Biochemist: The site is rich in carboxylates, with hydrophobic side chains exposed between them. How does a binder satisfy the charges while covering the nonpolar surface?

Structural biologist: That is the problem posed by this winged helix-turn-helix domain-containing protein from Halorutilus salinus, and we start with an arginine-rich minibinder of 88 residues. All structures and effects here come from a prediction model, with no binding measured.

Biochemist: The target sequence is: MSEAETKGDTEPYAEDSVLTAVFGNHAEPKILAALLSEPDQDMNVTRIAELAGVSRKTVYEHLDRFVELGLVEQPREVAGSKMYVIDTEDDAAEKLADFEWGMIDRVAELRE

The binder starts as: EREERRLRRILGRISGRHAFRLALFLARRLAGEEELAEPRRLLAADDEPRDKAGWRRYKRRNQGRHVRAFALLRRIVEEKRRERRAAR

Folding the sequences together gives this model.
């Protein structure tokens, strides 16, 4: 019955992402890949955790640092929940997305 | 066609959702809304499931639409970048 808590287990986009293929299945690339996959919509921690395939605790452990570094916008509060989104105006965030773009074909071919 | 078969293989090896959303993110910084209209239409109806088995089924059901959208966006991004390099 404890496996009932894994019912509805999400397939994390982040595990199939280019960033995790390059840097490994670590929390940071998983969270960043999730954020880059939703650049137009801010997300609460629960949604980020679902897309990244990590626990909410793990997301909390890294998200403030991404905000402090400027990769993630200062969160807004909506109905008591903090909402996070990649800072599309940030030069480093744009370069990260462009890096991922440049590696798509290479990563796909590697899995042949 | 041949290009779409290749892109279908690529999108089967990485997250297709991630790939086309990344492509849209980059393309909107390079192109105007008229150029983005068709890719946006192809991506507009999205009913994403919340479990792993649903994700595999969703990817299969939407592969054609996602492949076409990705192909258009990729062409836009690569053409605009080529123009920038040529203008340098």
């Amino acid at each position: 019955m404890s496996e009932a808590e894994t019912k509805g287990d999400t397939e994390p986009y982040a595990e199939d992402s280019v960033l995790t293929a390059v840097f490994g299945n670590h929390a940071e690339p998983k969270i960043l890949a999730a954020l880059l996959s939703e650049p137009d919509q801010d997300m609460n921690v629960t949604r980020i955790a679902e897309l990244a395939g990590v626990s909410r605790k793990t997301v909390y452990e890294h998200l403030d640092r991404f905000v402090e570094l400027g990769l993630v916008e200062q969160p807004r509060e909506v109905a008591g929940s903090k909402m996070y989104v990649i800072d599309t105006e940030d030069d480093a965030a744009e370069k990260l997305a462009d890096f991922e773009w440049g590696m798509i074909d290479r990563v796909a071919e590697l899995r042949e | 066609e041949r290009e779409e078969r290749r892109l279908r293989r690529i999108l089967g090896r990485i997250s297709g959702r991630h790939a086309f959303r990344l492509a849209l993110f980059l393309a909107r910084r390079l192109a105007g809304e008229e150029e983005l209209a068709e890719p946006r239409r192809l991506l507009a109806a999205d009913d994403e499931p919340r479990d792993k088995a649903g994700w595999r089924r969703y990817k299969r059901r939407n592969q054609g639409r996602h492949v076409r959208a990705f192909a258009l966006l990729r062409r836009i991004v690569e053409e605009k970048r080529r123009e920038r390099r040529a203008a340098r």

What does the binder variant Arg29Lys/Ala44Glu/Val77Ile do?

Structural biologist: The predicted effect is positive, so it becomes the parent sequence. Lys29, like the arginine, bonds to the backbone of target Thr88 and pairs with target Glu94. Ile77 stays on target Trp101, and position 44 has no stable partner. These contacts leave the gain unexplained.

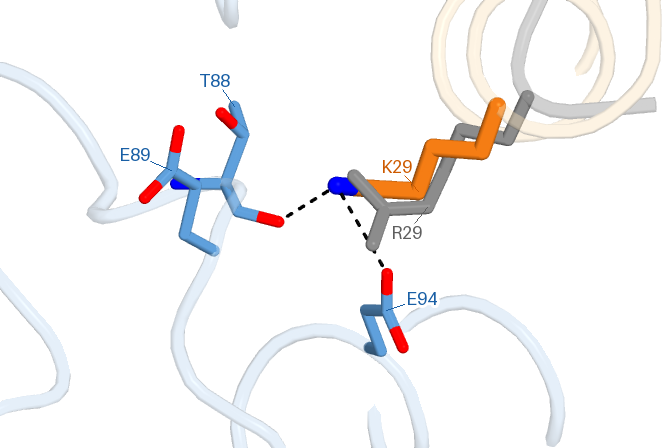
Arg29Lys near target Thr88, Glu89 and Glu94, with the old side chain gray, the new one orange and target residues blue. Here and below, any dashes link polar atoms that lie close in one sampled model; the text goes by what most predictions agree on, which may be fewer bonds.

Biochemist: What about Arg6Asn/Arg13Asn/His18Trp?

Structural biologist: It is expected to reduce affinity, and is dropped. Neutral Asn6 loses the salt bridge to target Asp105, though Asn13 still reaches the target's last helix. His18 hydrogen-bonds to target Glu100 and the Ala33 backbone, whereas bulky Trp18 only rests against target Ser37. Either loss could be responsible.

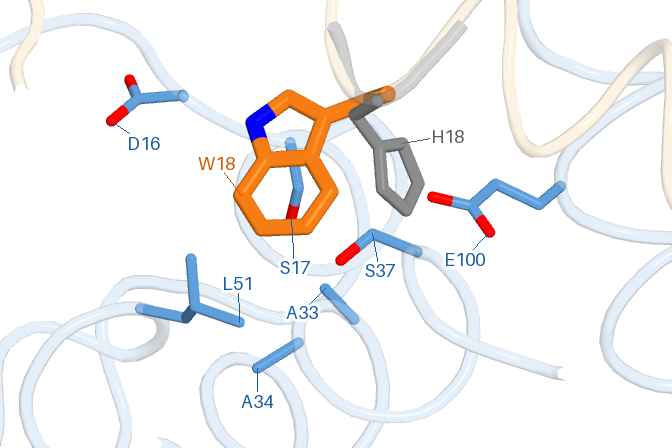
His18Trp near target Ala33, Ser37 and Glu100.

Biochemist: And Ile14Phe/Leu26Val?

Structural biologist: The predicted effect is neutral, so the parent sequence stays. In a binder loop, Phe14 extends from target Ile104 to Ser17, Val18 and Val107. However, Val26 loses target Asp98, and the binder's His18 packs less against target Ala33 and Glu100. Gains and losses may cancel.

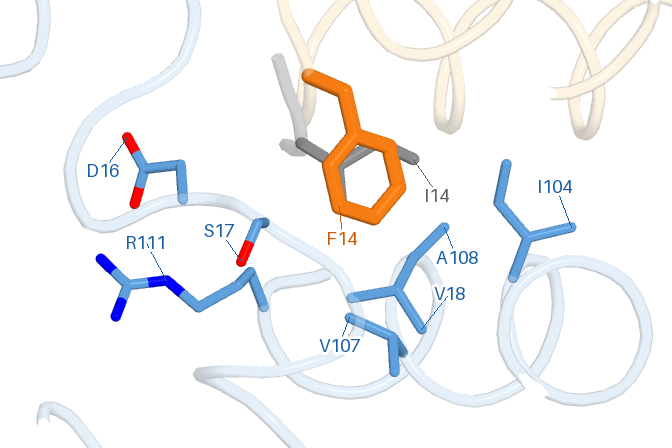
Ile14Phe near target Ser17, Val18, Ile104 and Val107.

Biochemist: How does Arg21Ser/Lys29Tyr/Lys52Tyr fare?

Structural biologist: Its predicted effect is strongly negative, and it is discarded. No reliable binding arrangement emerges. In the parent sequence, Arg21 pairs with target Glu38, Lys29 pairs with target Glu94, and Lys52 lies against target Tyr13. Removing these positive charges plausibly weakens attraction to the acidic surface.

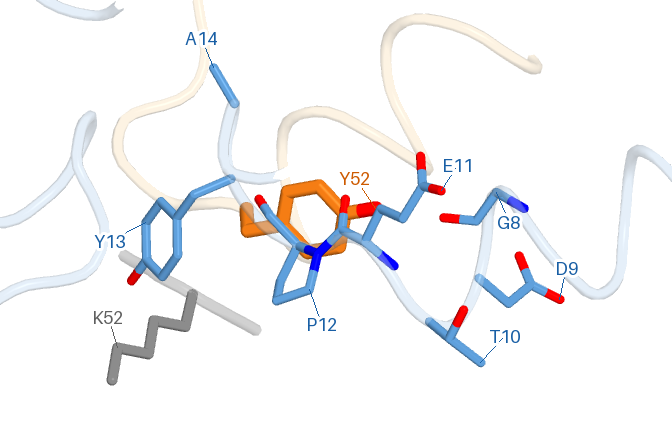
Lys52Tyr, overlaid on the earlier pose, near target Asp9, Glu11 and Tyr13.

Biochemist: What happens with Asp51Leu/Arg56Tyr/Phe70Val?

Structural biologist: Affinity is expected to fall sharply, so we leave it. Again the binder cannot be placed with confidence. The changes remove Arg56, which pairs with target Asp9, and the Phe70 ring, which covers target Trp101 and Ile104. Asp51 has no lasting contact to lose, so I suspect the other two.

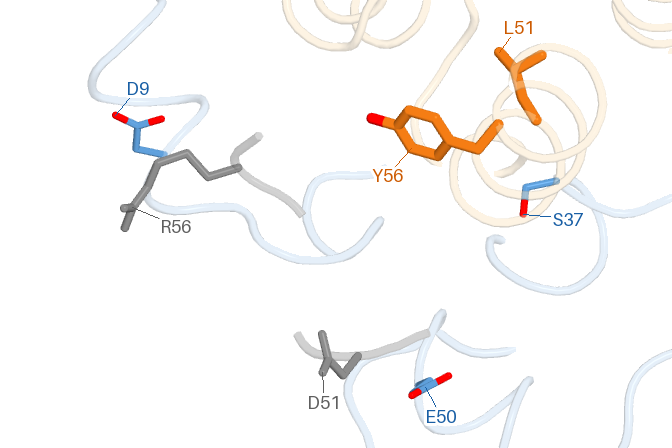
Arg56Tyr and Asp51Leu, overlaid on the earlier pose, with target Asp9, Ser37 and Glu50.

Biochemist: Take Leu26Val/His66Tyr/Arg81Lys/Arg88Gln.

Structural biologist: The predicted effect is negative, and the parent sequence stands. Shorter Val26 keeps target Ala97 and Trp101 but misses Asp98, while Lys81 preserves the salt bridge to that aspartate. Binder positions 66 and 88 have no steady partners. No clear cause appears in the contacts.

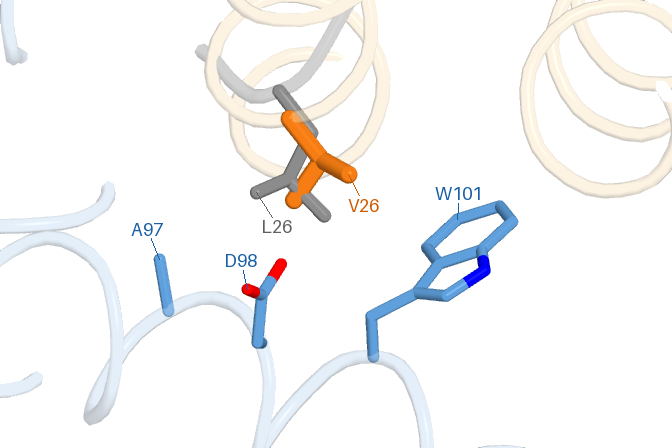
Leu26Val near target Ala97, Asp98 and Trp101.

Biochemist: What of Arg21Gln/Leu22Phe/Glu48Asp?

Structural biologist: This variant is expected to reduce affinity and is set aside. Gln21 still touches target Ser37 but cannot form a salt bridge with Glu38. Shorter Asp48 loses its pairing with target Arg47, and Phe22 trades target Ala97 for Ile104. The lost ion pairs are plausible causes, though neither is isolated.

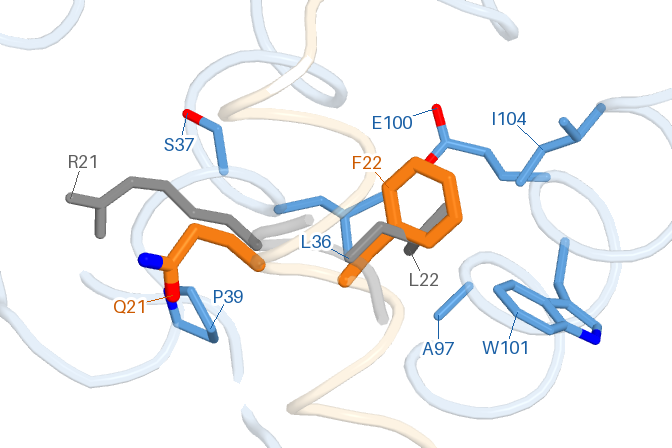
Leu22Phe and Arg21Gln near target Ser37, Ala97, Trp101 and Ile104.

Biochemist: And Arg21Val/Arg28Pro?

Structural biologist: The predicted effect is severely negative, so neither change is kept. The model finds no dependable pose. These arginines in the binder's second helix pair with target Glu38 and Asp40. Both replacements are uncharged, and proline, lacking a backbone NH, may also disrupt the helix.

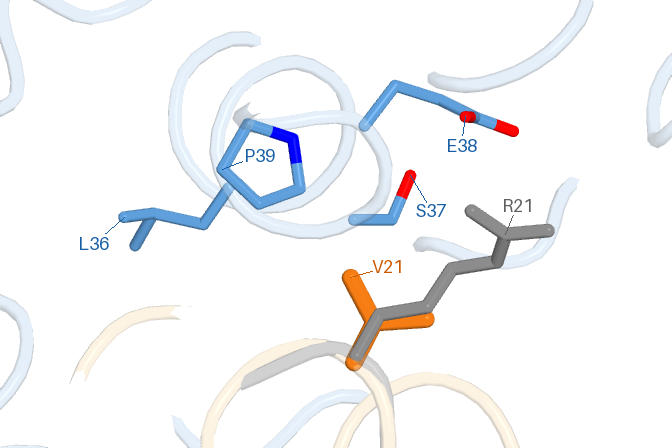
Arg21Val near target Leu36, Ser37, Glu38 and Pro39.

Biochemist: What does Ile10Val/Arg60Gln/Ile77Val give?

Structural biologist: Expected affinity is about the same, and we retain the parent sequence. Val10 keeps target Ala108 and adds Ile104, Val77 stays on target Trp101, and position 60 makes no stable contact. Losing a methyl group at each hydrophobic position appears tolerable here.

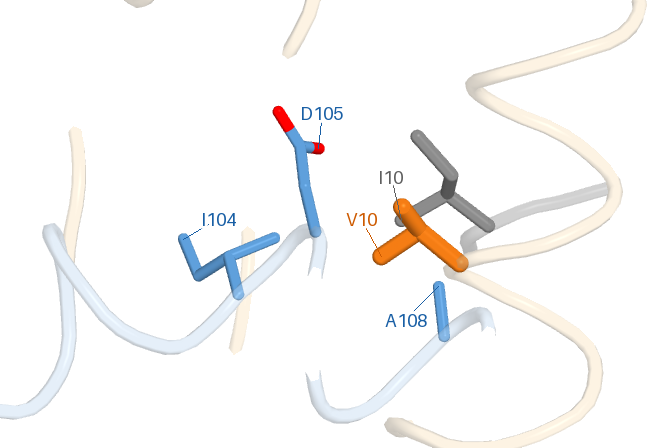
Ile10Val near target Ile104, Asp105 and Ala108.

Biochemist: How about Ile10Met/His18Ile/Glu48Gln?

Structural biologist: Here the predicted effect is negative, and the variant is dropped. Met10 adds contact with target Ile104, but nonpolar Ile18, against target Tyr13 and Ser37, cannot replace the histidine's hydrogen bonds to Ala33 and Glu100. Gln48 also gives up the salt bridge to target Arg47. The polar losses probably outweigh the new packing.

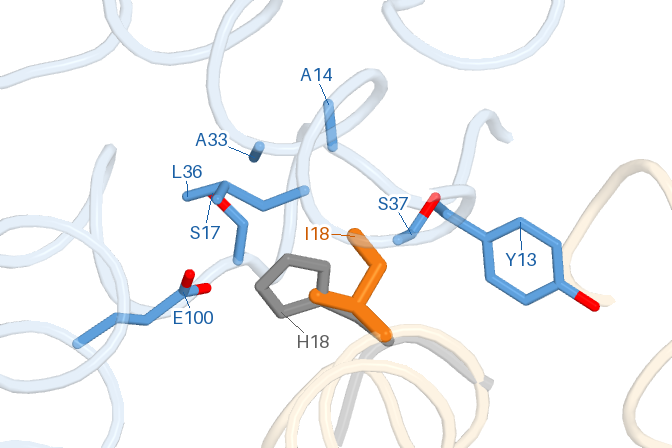
His18Ile near target Tyr13, Ala33, Ser37 and Glu100.

Biochemist: And Glu1Ser/Ile14Phe/His18Tyr?

Structural biologist: It is expected to enhance affinity and becomes the parent sequence. The binder shifts, with Phe14 spreading from target Ile104 onto Ser17, Val18 and Val107. Tyr18 leaves target Ala33 and Ser37 for Ser17 and Val18, hydrogen-bonding to the Val18 backbone and still to Glu100. Ser1 has no regular partner. Since Phe14 brought no net gain earlier, the tyrosine, combining a ring and a hydroxyl, may matter alone or with it.

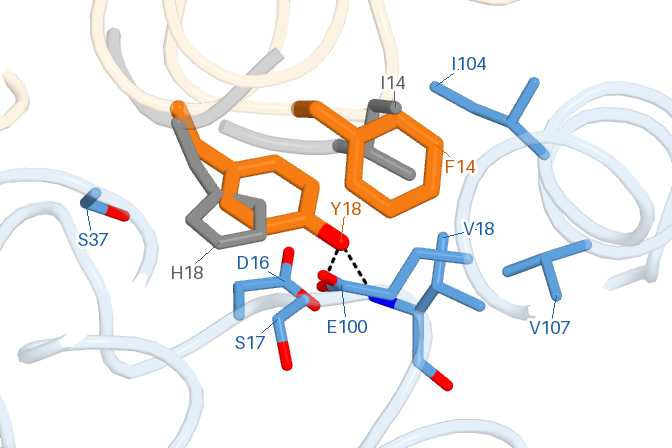
His18Tyr and Ile14Phe near target Ser17, Val18, Glu100, Ile104 and Val107.

Biochemist: What follows from Leu26Val/Arg74Tyr?

Structural biologist: A positive predicted effect, and both changes carry forward. Val26 again keeps target Ala97 and Trp101 while losing Asp98. Tyr74, in the binder's last helix, stays on target Trp101 but forfeits the arginine's salt bridge to Asp105. Earlier Val26 variants did not improve, so an aromatic ring against the indole is a plausible, unproven explanation.

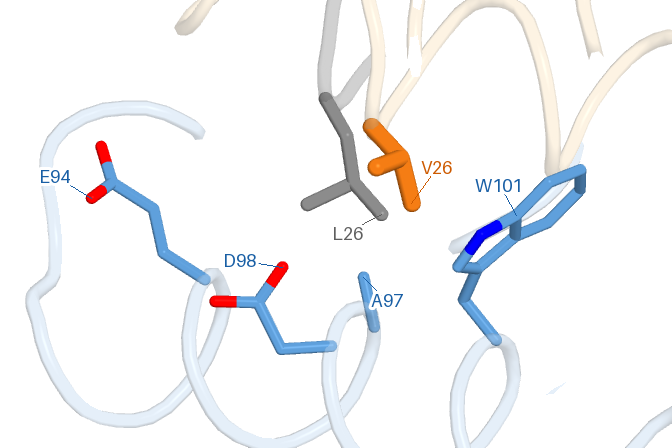
Leu26Val near target Ala97, Asp98 and Trp101.

Biochemist: What about Phe14Ile/Tyr18His/Tyr74Arg/Ile77Val?

Structural biologist: These reversions are expected to reduce affinity greatly and are not kept. Ile14 only grazes target Val18 and Ile104, and His18 turns to target Tyr13 and Ser37, abandoning Val18 and Glu100. Val77 and Arg74 remain on target Trp101, with Arg74 regaining Asp105. That salt bridge apparently cannot make up for the lost rings.

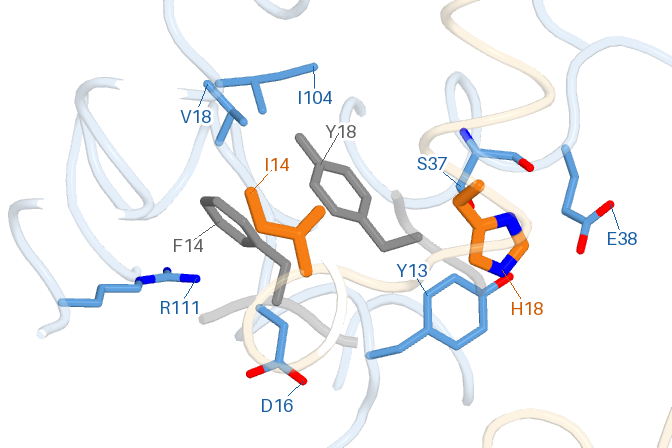
Tyr18His and Phe14Ile near target Tyr13, Val18, Ser37 and Ile104.

Biochemist: And Phe14Gln/Leu22Ile/Tyr74Ala?

Structural biologist: The predicted effect is heavily negative, leaving the parent sequence in place. Polar Gln14 leaves the target's Val18, Ile104 and Val107 patch, touching only Asp16. Ile22 loses target Ala97 and Trp101, and Ala74 offers that tryptophan just a methyl group. Reduced hydrophobic cover is the likely shared cause.

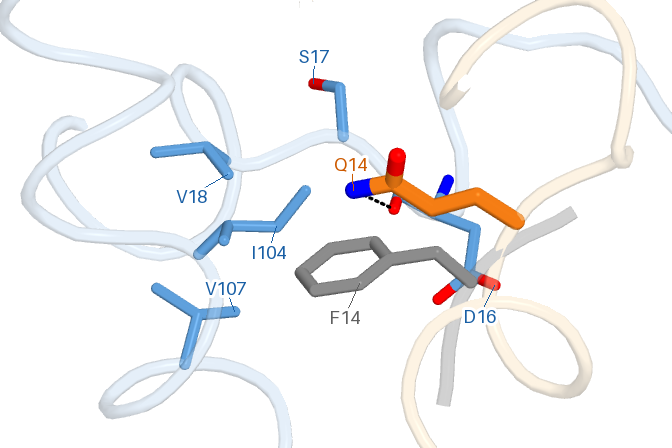
Phe14Gln near target Asp16, Val18, Ile104 and Val107.

Biochemist: How does Gly32Ser/Leu43Ile/Asp51Gly/Arg68Glu do?

Structural biologist: Affinity is expected to rise, making this the parent sequence. Only Gly51 gains a steady contact, a backbone hydrogen bond to target Glu11. Elsewhere, binder Arg8 and Leu11 engage the target's N-terminal Met1, Glu5 and Lys7. A flexible, uncharged glycine may let its loop approach this acidic stretch, but the other changes could contribute.

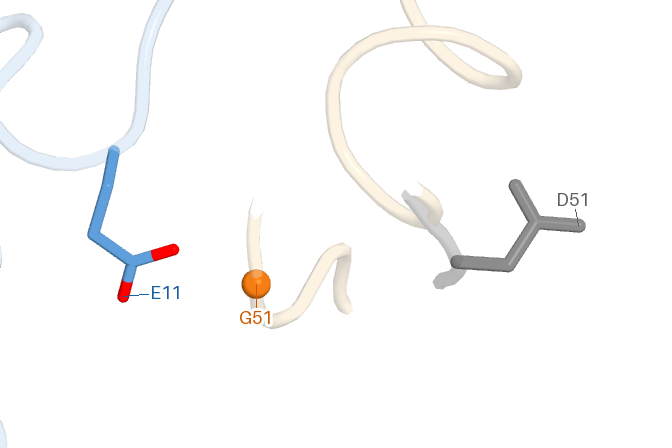
Asp51Gly near target Glu11, with the old binder overlaid on the new pose.

Biochemist: And Ile10Val/Asp46Lys/Tyr74Arg?

Structural biologist: The predicted effect is negative, so it is discarded. Val10 exchanges target Asp105 for Ala108, and Lys46 finds no stable partner. Arg74 pairs with target Asp105 again, while binder Arg8 loses target Met1 and Glu5. Val10 seemed tolerable before, which points tentatively to the missing tyrosine.

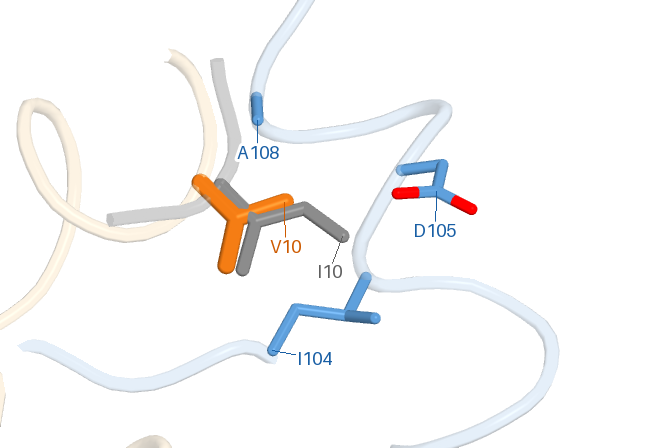
Ile10Val near target Ile104, Asp105 and Ala108.

Biochemist: Which design comes out best?

Structural biologist: The parent sequence established by Gly32Ser/Leu43Ile/Asp51Gly/Arg68Glu. It has a confidently modelled interface and is expected to enhance affinity greatly over the start.

Its sequence is: SREERRLRRILGRFSGRYAFRLALFVARKLASEEELAEPRRLIEADDEPRGKAGWRRYKRRNQGRHVEAFALLYRIIEEKRRERRAAR

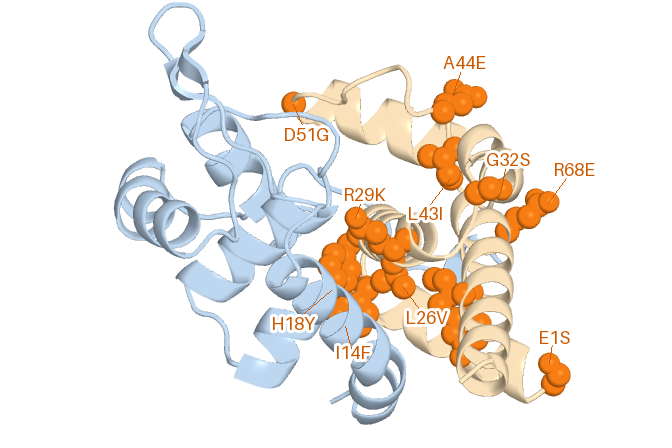
The final complex, with the target pale blue, the binder pale orange and side chains differing from the start as orange spheres.

Biochemist: So what does this target want from a binder?

Structural biologist: The predictions favor a hydrophobic center ringed by positive charge, though the changes came in groups, so individual roles are inferred. Binder Phe14 covers target Val18, Ile104 and Val107, while Tyr18 supplies a ring and hydrogen bonds at target Val18 and Glu100. Binder Leu22, Val26, Phe70, Tyr74 and Ile77 surround target Trp101. At the rim, binder Arg6, Arg21, Arg28 and Lys29 meet target Asp105, Glu38, Asp40 and Glu89, and Gly51 lies beside the target's acidic N-terminal stretch.

The predictions argue against neutralizing those rim charges, shrinking the aromatic side chains, putting proline in the second helix, or giving binder position 18 a side chain that fails to bond with target Glu100. Not every salt bridge needs saving, however: at binder position 74, they lean toward an aromatic ring on target Trp101.